# Nanobody substitutions against a Sinomicrobium helix-turn-helix protein

A glutamate on one of the target's helices lies directly against the starting nanobody's CDR2 loop, in a site crowded with charged side chains. The target is an HTH cro/C1-type domain-containing protein from Sinomicrobium, possibly just one domain of it.

Target sequence: MDKNDFNRLLGSFVKARRLERKWSQSVLAARAGNNYQNISAIERGEVSPTLYWICEKLAPALETDPKEFISELFSYMAKERAGRK

Starting nanobody: EVQLVESGGGVVQPGGSLRLSCVASRIAVKDNSMAWYRQTPGNQRDWLATIYLLGSTTYADSVKGRFTVSRDNAKNTVYLQMNSLRPEDTALYYCRDVYEEYWGQGTLVTVSS

In silico complex, binder last:
């Protein structure tokens, strides 16, 4: 999996978790404690957030334990890669 | 093939409680992230709650504090305990594996006086 594919899958994963809660990107951004437009870029697969930011800001903003967040992300990516046939 | 059978729905007064059950076959609920959804006519299914693979739970804002998801691995069953029910909780309730695109028949909950 190259970096672009990784970023795309992370972006769709984050978007799905946000939409389940019926939150705007602004609401998620505020919960993650930042004032910049990182959420939109992440969801479009345009940036690679740091592991620190994922674990300490993004996962808690989505009310998810960071260990569970990473585990769920990998499960999602594995299923998406298998379903590509 | 994987089958998920929801049950426990019924008619209940506002403020009442119900416990929904979701019995799985051909998957183990201990090995999968499981979630509850509900749907009213003419609307998309709304996510309510998830119990993750490692056992932590998360809830939609509309049900937080009132609903509790849990599982019983010995019975291969996921539960949704619904307390303080309101008329707006009237819906068809579904469970599923978070990452599979399979829907069962659902179980109907009606909250009315």

All structures and binding effects here are model predictions, and experiments could show something different. Residues are numbered sequentially along each chain, without an antibody numbering scheme.

That glutamate is the target's Glu68. Nearby, the binder's CDR1 reaches the target's Glu72, and CDR3 meets Glu72, Tyr76 and Lys79. In the framework, the binder's Trp47 rests on the target's Glu20 and Arg21. Each step alters the best design so far and is compared with it.

## Step 1: tryptophan in place of Ser33, isoleucine in place of Gly55

The binder's Ser33, in CDR1, hydrogen-bonds to the target's Glu72, while Gly55 in CDR2 only grazes the target's Glu68. With both replaced, predicted binding is reduced, and the starting design stays. The variant has no reliable placement on the target. Both new side chains are much bulkier, so either could crowd the interface.

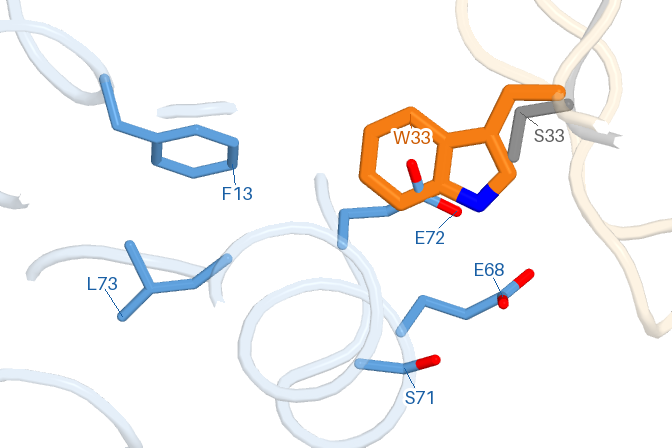
Tryptophan in place of Ser33, overlaid on the earlier pose near the target's Glu68, Ser71 and Glu72, with the old side chain gray, the new one orange and target residues blue. Here and below, any dashes link polar atoms that lie close in one sampled model; only those that persist from model to model count as bonds in the text.

## Step 2: aspartate in place of Glu101

This substitution shortens a CDR3 side chain that has no steady contact with the target. Predicted binding is unchanged, and Glu101 stays. Keeping the charge at an unengaged position plausibly matters little, although the variant's pose is uncertain.

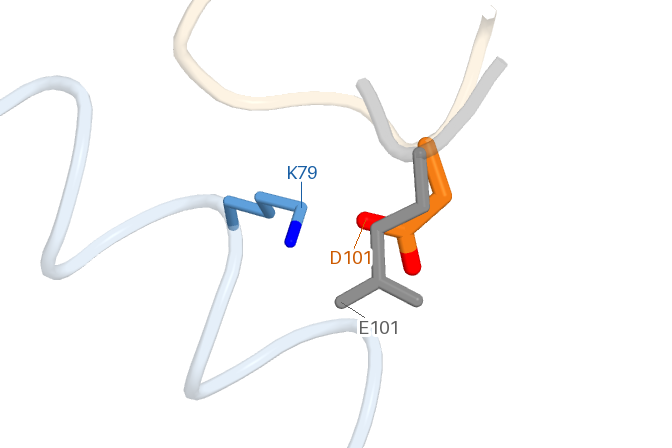
Aspartate in place of Glu101, with the target's Lys79.

## Step 3: tryptophan in place of Asp97

In CDR3, Asp97 forms a salt bridge with the target's Lys79. A large aromatic ring here is predicted to be harmless but brings no gain, so it is not adopted. The tryptophan only brushes that lysine, which suggests that the salt bridge is dispensable.

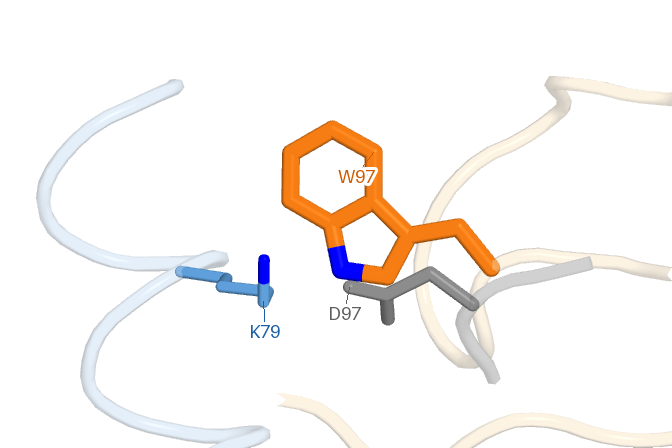
Tryptophan in place of Asp97, with the target's Lys79.

## Step 4: tyrosine in place of Leu53

Leu53 of CDR2 lightly touches the target's Glu68, Ser71 and Glu72. Tyrosine is expected to hurt binding, and the starting design remains. No dependable pose emerges, and the leucine's faint contacts do not explain the loss.

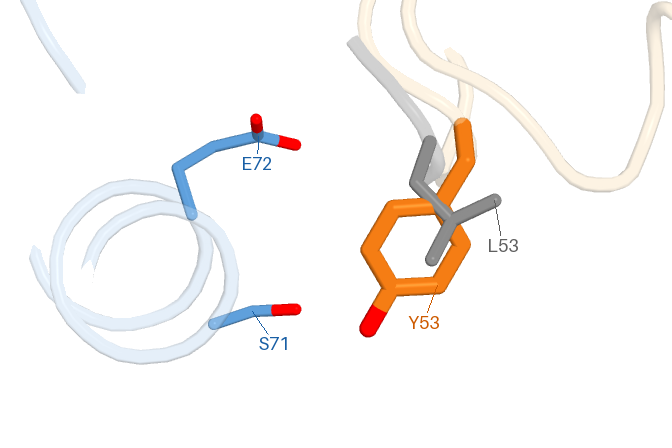
Tyrosine in place of Leu53, overlaid on the earlier pose by the target's Ser71 and Glu72.

## Step 5: aspartate in place of Thr58, valine in place of Tyr99

Thr58 in CDR2 hydrogen-bonds to the target's Arg21. Tyr99 in CDR3 hydrogen-bonds to the side chain and backbone of the target's Glu72 and lies against Tyr76 and Lys79. The pair is computed to be unfavorable and is dropped. The pose becomes uncertain. Valine lacks tyrosine's reach and hydroxyl, a plausible cost, but the aspartate may also contribute.

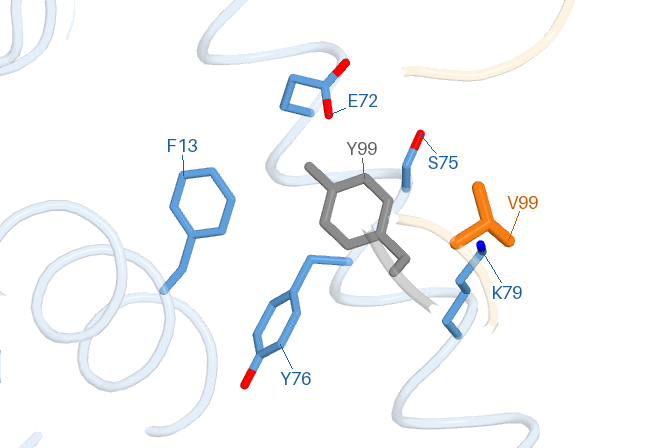
Valine in place of Tyr99, overlaid on the earlier pose near the target's Glu72, Tyr76 and Lys79.

## Step 6: histidine in place of Leu53, arginine in place of Val98

Leu53 has only glancing contacts around the target's Ser71, and Val98 in CDR3 has no steady partner. Predicted binding is improved, and this becomes the best design so far.

His53 just skims the target's Glu68 and Ser71. Arg98 forms salt bridges with the target's Glu20 and Glu72, despite the like charge of the target's Arg17 nearby. Elsewhere, the binder's Thr58 gains a hydrogen bond to the backbone of the target's Glu63, and the backbone of the binder's Tyr59 gains one to the target's Arg21. The binder's Lys64 also approaches that arginine, and Asp97 loses its salt bridge. The new charge pairing is an attractive explanation, but neither substitution is tested alone.

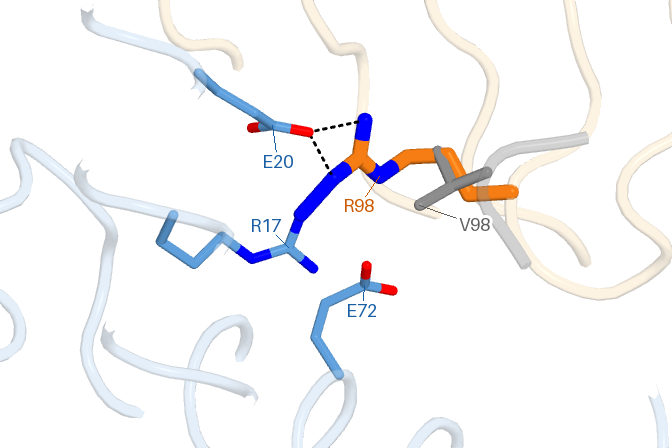
Arginine in place of Val98, with the target's Arg17, Glu20 and Glu72.

## Step 7: valine in place of Leu54, isoleucine in place of Glu101

Leu54 in CDR2 rests on the target's Glu68 and hydrogen-bonds to it through the backbone. Glu101 now grazes the target's Lys79. Predicted binding is much weaker, so both original residues stay. The variant lacks a trustworthy pose. Valine is shorter and branches next to the backbone, which might disturb CDR2, though the loss of Glu101 could matter too.

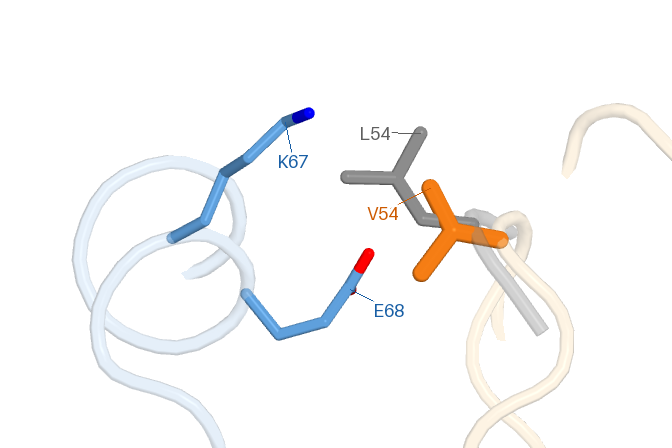
Valine in place of Leu54, with the target's Lys67 and Glu68.

## Step 8: asparagine in place of Tyr52, lysine in place of Gly55

The ring of Tyr52, in CDR2, lies against the target's Thr64, Glu68 and Glu72, and the backbone of Gly55 now hydrogen-bonds to Glu68. The combination is predicted to be very harmful and is discarded. No clear pose remains. Lysine might seem suited to an acidic patch, but losing either the ring or glycine's flexibility could outweigh any attraction.

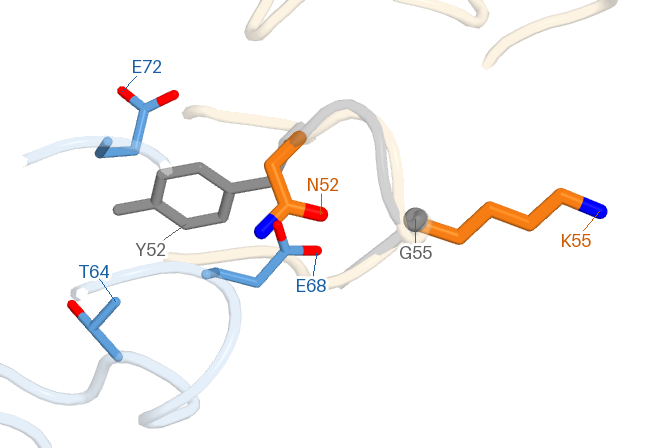
Asparagine in place of Tyr52 and lysine in place of Gly55, overlaid on the earlier pose by the target's Thr64, Glu68 and Glu72.

## Step 9: tyrosine in place of His53

His53 makes only light contact with the target's Glu68 and Ser71. With tyrosine, predicted binding is about the same, and histidine is retained. The new ring settles against the target's Ser71. Tyrosine here reduces predicted binding in step 4, but that comparison is with leucine, in a design without Arg98, so the effect may depend on context.

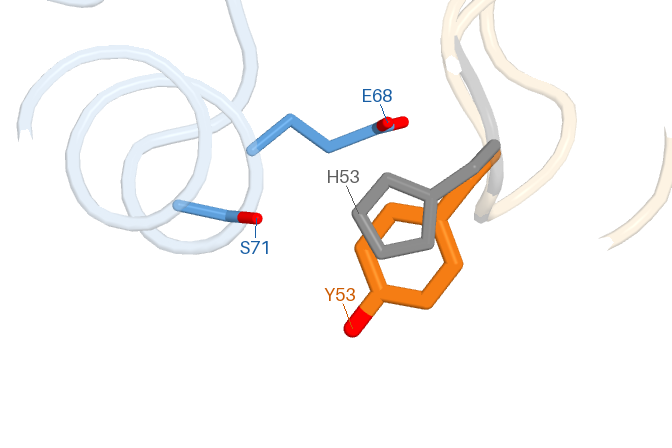
Tyrosine in place of His53, with the target's Glu68 and Ser71.

## Step 10: arginine in place of Ser56

Ser56 in CDR2 hydrogen-bonds to the target's Glu68 through both its backbone and its hydroxyl. Arginine is computed to be strongly unfavorable and is not kept. The nanobody has no convincing placement. Although the charge complements the glutamate, there is probably too little room for so long a side chain.

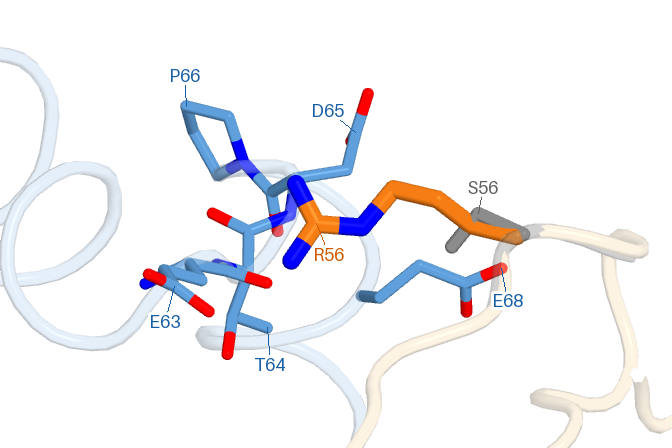
Arginine in place of Ser56, overlaid on the earlier pose near the target's Glu63, Asp65 and Glu68.

## Step 11: isoleucine in place of Leu54

This substitution swaps one isomer for another where Leu54 meets the target's Glu68 with both side chain and backbone. Predicted binding is sharply reduced, and leucine stays. The pose is unreliable. Since size and hydrophobicity hardly change, shape is the likely cause: like valine, isoleucine branches next to the backbone.

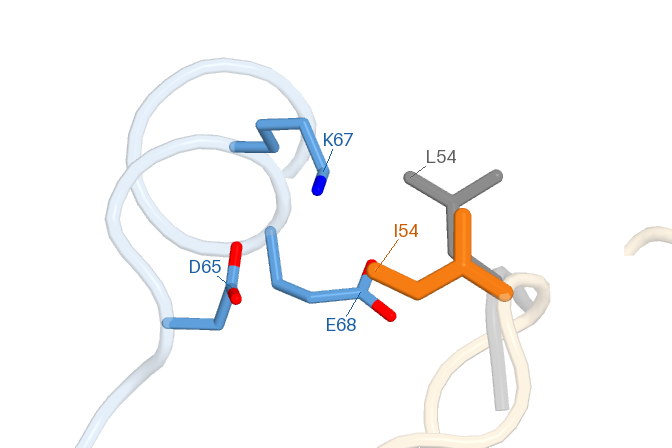
Isoleucine in place of Leu54, overlaid on the earlier pose by the target's Asp65, Lys67 and Glu68.

## Step 12: glutamine in place of His53, aspartate in place of Glu100

His53 skims the target's Glu68 and Ser71, and Glu100 in CDR3 brushes the target's Lys79. Together the substitutions leave predicted binding unchanged, and neither is carried forward. Gln53 hydrogen-bonds to the target's Ser71 and, through its backbone, to Glu68. Asp100 remains marginal, and the binder's Tyr99 loses contact with the target's Ser75. The added hydrogen bonds may merely replace bonds to water.

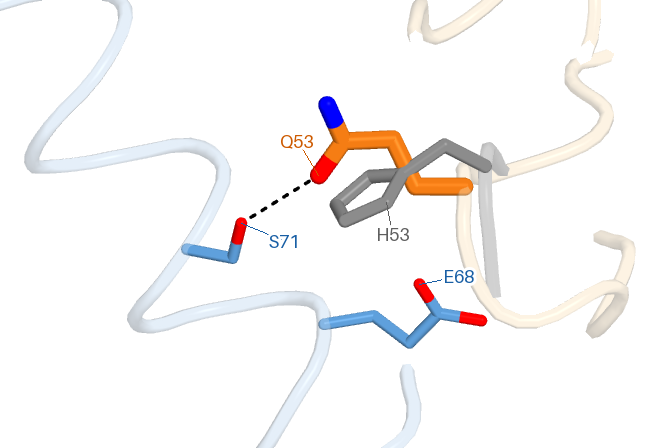
Glutamine in place of His53, with the target's Glu68 and Ser71.

## Step 13: histidine in place of Tyr52, arginine in place of Ser56

Tyr52 covers the target's Thr64, Glu68 and Glu72, while Ser56 hydrogen-bonds to Glu68. This pair is expected to hurt binding badly and is set aside. Its pose is uncertain. Arginine alone causes a large predicted loss in step 10, so little can be inferred about the histidine.

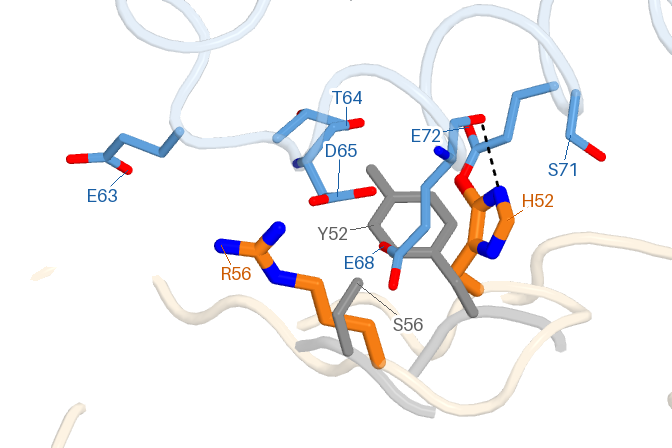
Histidine in place of Tyr52 and arginine in place of Ser56, with the target's Thr64, Glu68 and Glu72.

## Step 14: phenylalanine in place of Tyr52, glycine in place of Ser56

Each substitution removes a hydroxyl, one from the ring lying on the target's Thr64, Glu68 and Glu72, the other from the serine bonded to Glu68. Predicted binding is much stronger, making this the best design so far.

Phe52 keeps the ring's contacts, and Gly56 keeps the backbone hydrogen bond to the target's Glu68, so the serine's side-chain bond appears expendable. Glycine may let the loop settle more comfortably, and phenylalanine may spare the cost of burying a polar group. Their separate shares are unknown.

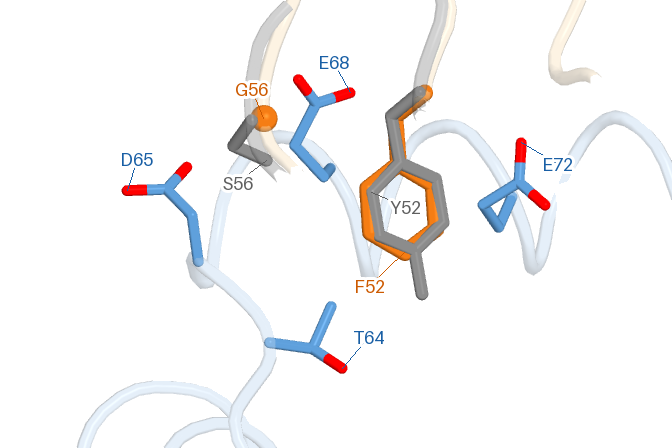
Phenylalanine in place of Tyr52 and glycine in place of Ser56, with the target's Thr64, Glu68 and Glu72.

## Step 15: phenylalanine in place of Leu54, threonine in place of Asp97

Leu54 nestles against the target's Lys67 and Glu68 and keeps its backbone hydrogen bond, whereas Asp97 has no steady contact. The pair is computed to be highly unfavorable and is dropped. No firm pose results. Given the earlier sensitivity of position 54, a poorly fitting ring is the likelier cause, though threonine is not ruled out.

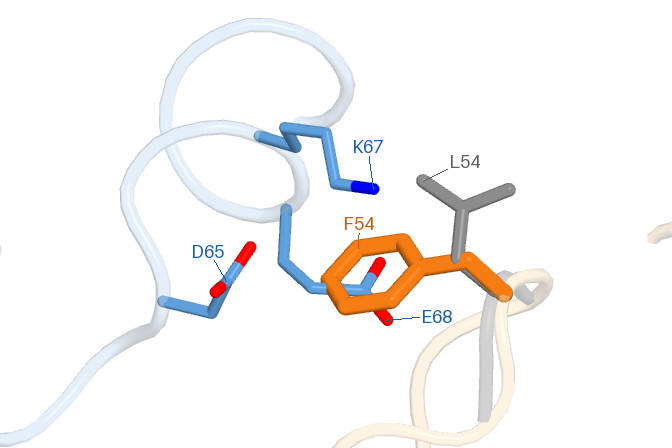
Phenylalanine in place of Leu54, overlaid on the earlier pose by the target's Asp65, Lys67 and Glu68.

## Step 16: tyrosine in place of Phe52, aspartate in place of Tyr99

Phe52 lies on the target's Thr64, Glu68 and Glu72. Tyr99 hydrogen-bonds to the target's Glu72 and leans on Ser75, Tyr76 and Lys79. Predicted binding is greatly reduced, and both substitutions are discarded. The placement is doubtful. Aspartate removes a broad ring and brings negative charge near the target's Glu72, but restoring the hydroxyl at binder position 52 may also cost something.

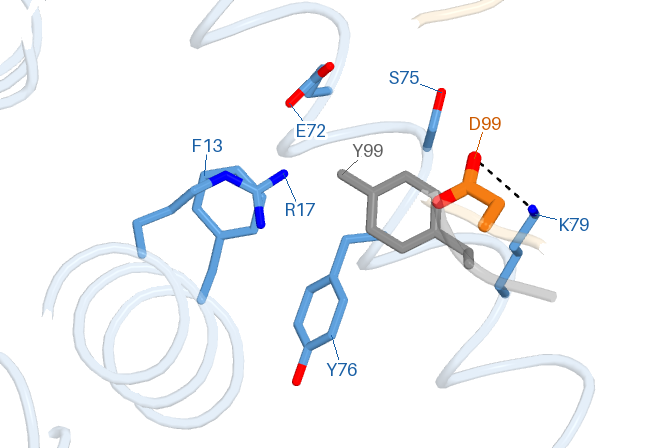
Aspartate in place of Tyr99, with the target's Glu72, Ser75, Tyr76 and Lys79.

## Step 17: aspartate in place of Leu54

This substitution puts a negative charge where leucine rests on the target's Lys67 and Glu68. It is predicted to be very harmful, so Leu54 remains. Again there is no reliable pose. Aspartate could in principle pair with the lysine, but it gives up leucine's nonpolar fit and may be repelled by the glutamate.

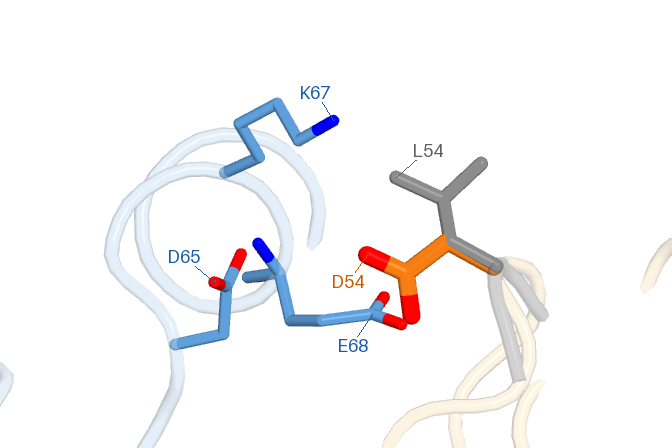
Aspartate in place of Leu54, overlaid on the earlier pose by the target's Asp65, Lys67 and Glu68.

## Step 18: glutamine in place of Asp97

Asp97 has no lasting contact with the target in the best design so far. Neutral glutamine is expected to help binding and is carried forward. It makes no steady contact either, but the binder's Tyr99 now also packs against the target's Phe13. The benefit may be indirect, through a shift in CDR3.

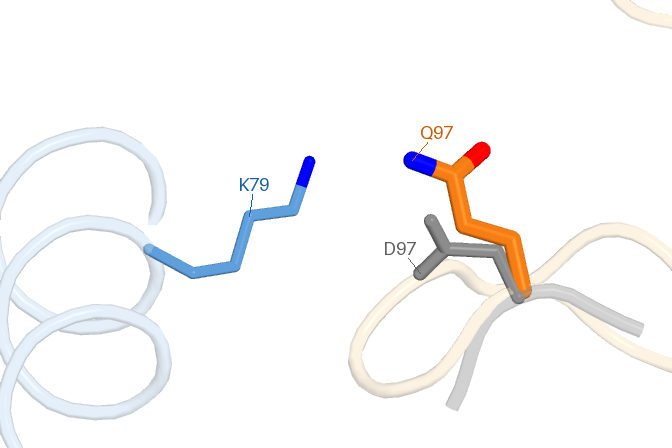
Glutamine in place of Asp97, with the target's Lys79.

## Step 19: valine in place of Gly55, isoleucine in place of Thr57

In CDR2, the backbone of Gly55 hydrogen-bonds to the target's Glu68, and Thr57 grazes the target's Glu63. Predicted binding is far weaker, and neither substitution is kept. The pose cannot be trusted. The loop may need glycine at 55, although every replacement there comes with a second substitution.

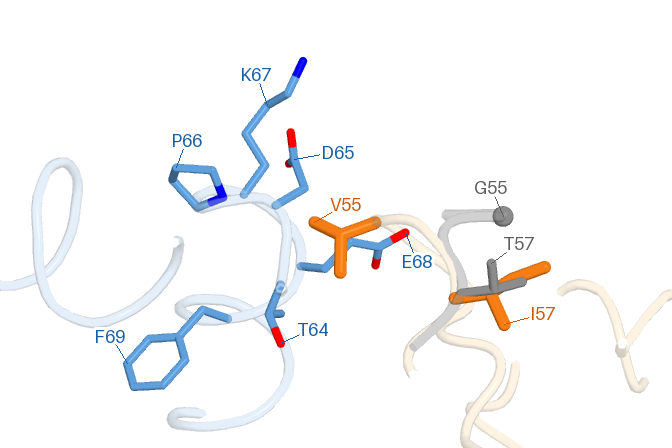
Valine in place of Gly55 and isoleucine in place of Thr57, overlaid on the earlier pose near the target's Thr64, Asp65 and Glu68.

## The final design

The best design overall comes from step 18 and carries Phe52, His53, Gly56, Gln97 and Arg98. Its predicted binding is much stronger than that of the starting nanobody, and its interface is modelled with confidence.

Final sequence: EVQLVESGGGVVQPGGSLRLSCVASRIAVKDNSMAWYRQTPGNQRDWLATIFHLGGTTYADSVKGRFTVSRDNAKNTVYLQMNSLRPEDTALYYCRQRYEEYWGQGTLVTVSS

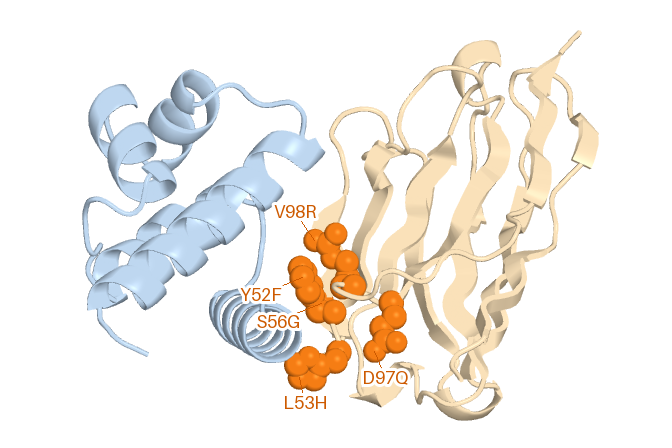
The whole final complex, with the target pale blue, the binder pale orange and side chains that differ from the start as orange spheres.

## What this target wants from a binder

The predictions favor a compact CDR2 that holds the target's Glu68 through backbone hydrogen bonds from Leu54, Gly55 and Gly56. They favor leucine specifically at 54, glycine at 55 and 56, and phenylalanine at 52 against the target's Thr64, Glu68 and Glu72, though the evidence for 52 and both glycines comes largely from paired substitutions. Position 53 is more permissive once Arg98 is present, and its histidine ends up hydrogen-bonded to the target's Ser71.

In CDR3, the favored arrangement is neutral glutamine at 97, arginine at 98 paired with the target's Glu20, and tyrosine at 99, spanning the target's Phe13, Glu72, Ser75, Tyr76 and Lys79. The binder's Glu100 adds a salt bridge to that lysine.

Further support comes from the binder's Ser33 at the target's Glu72, and from Trp47, Thr58 and Tyr59 around the target's Arg21. The binder's Asp46, Asp61 and Lys64 meet the target's Lys22, Trp23 and Glu63 respectively. Most of these supporting positions are untested.

The predictions argue against bulky side chains at binder positions 55 and 56, against reshaping Leu54 even conservatively, and against giving up the ring at 99. On this highly charged surface, a complementary charge seems useful only where there is room for it.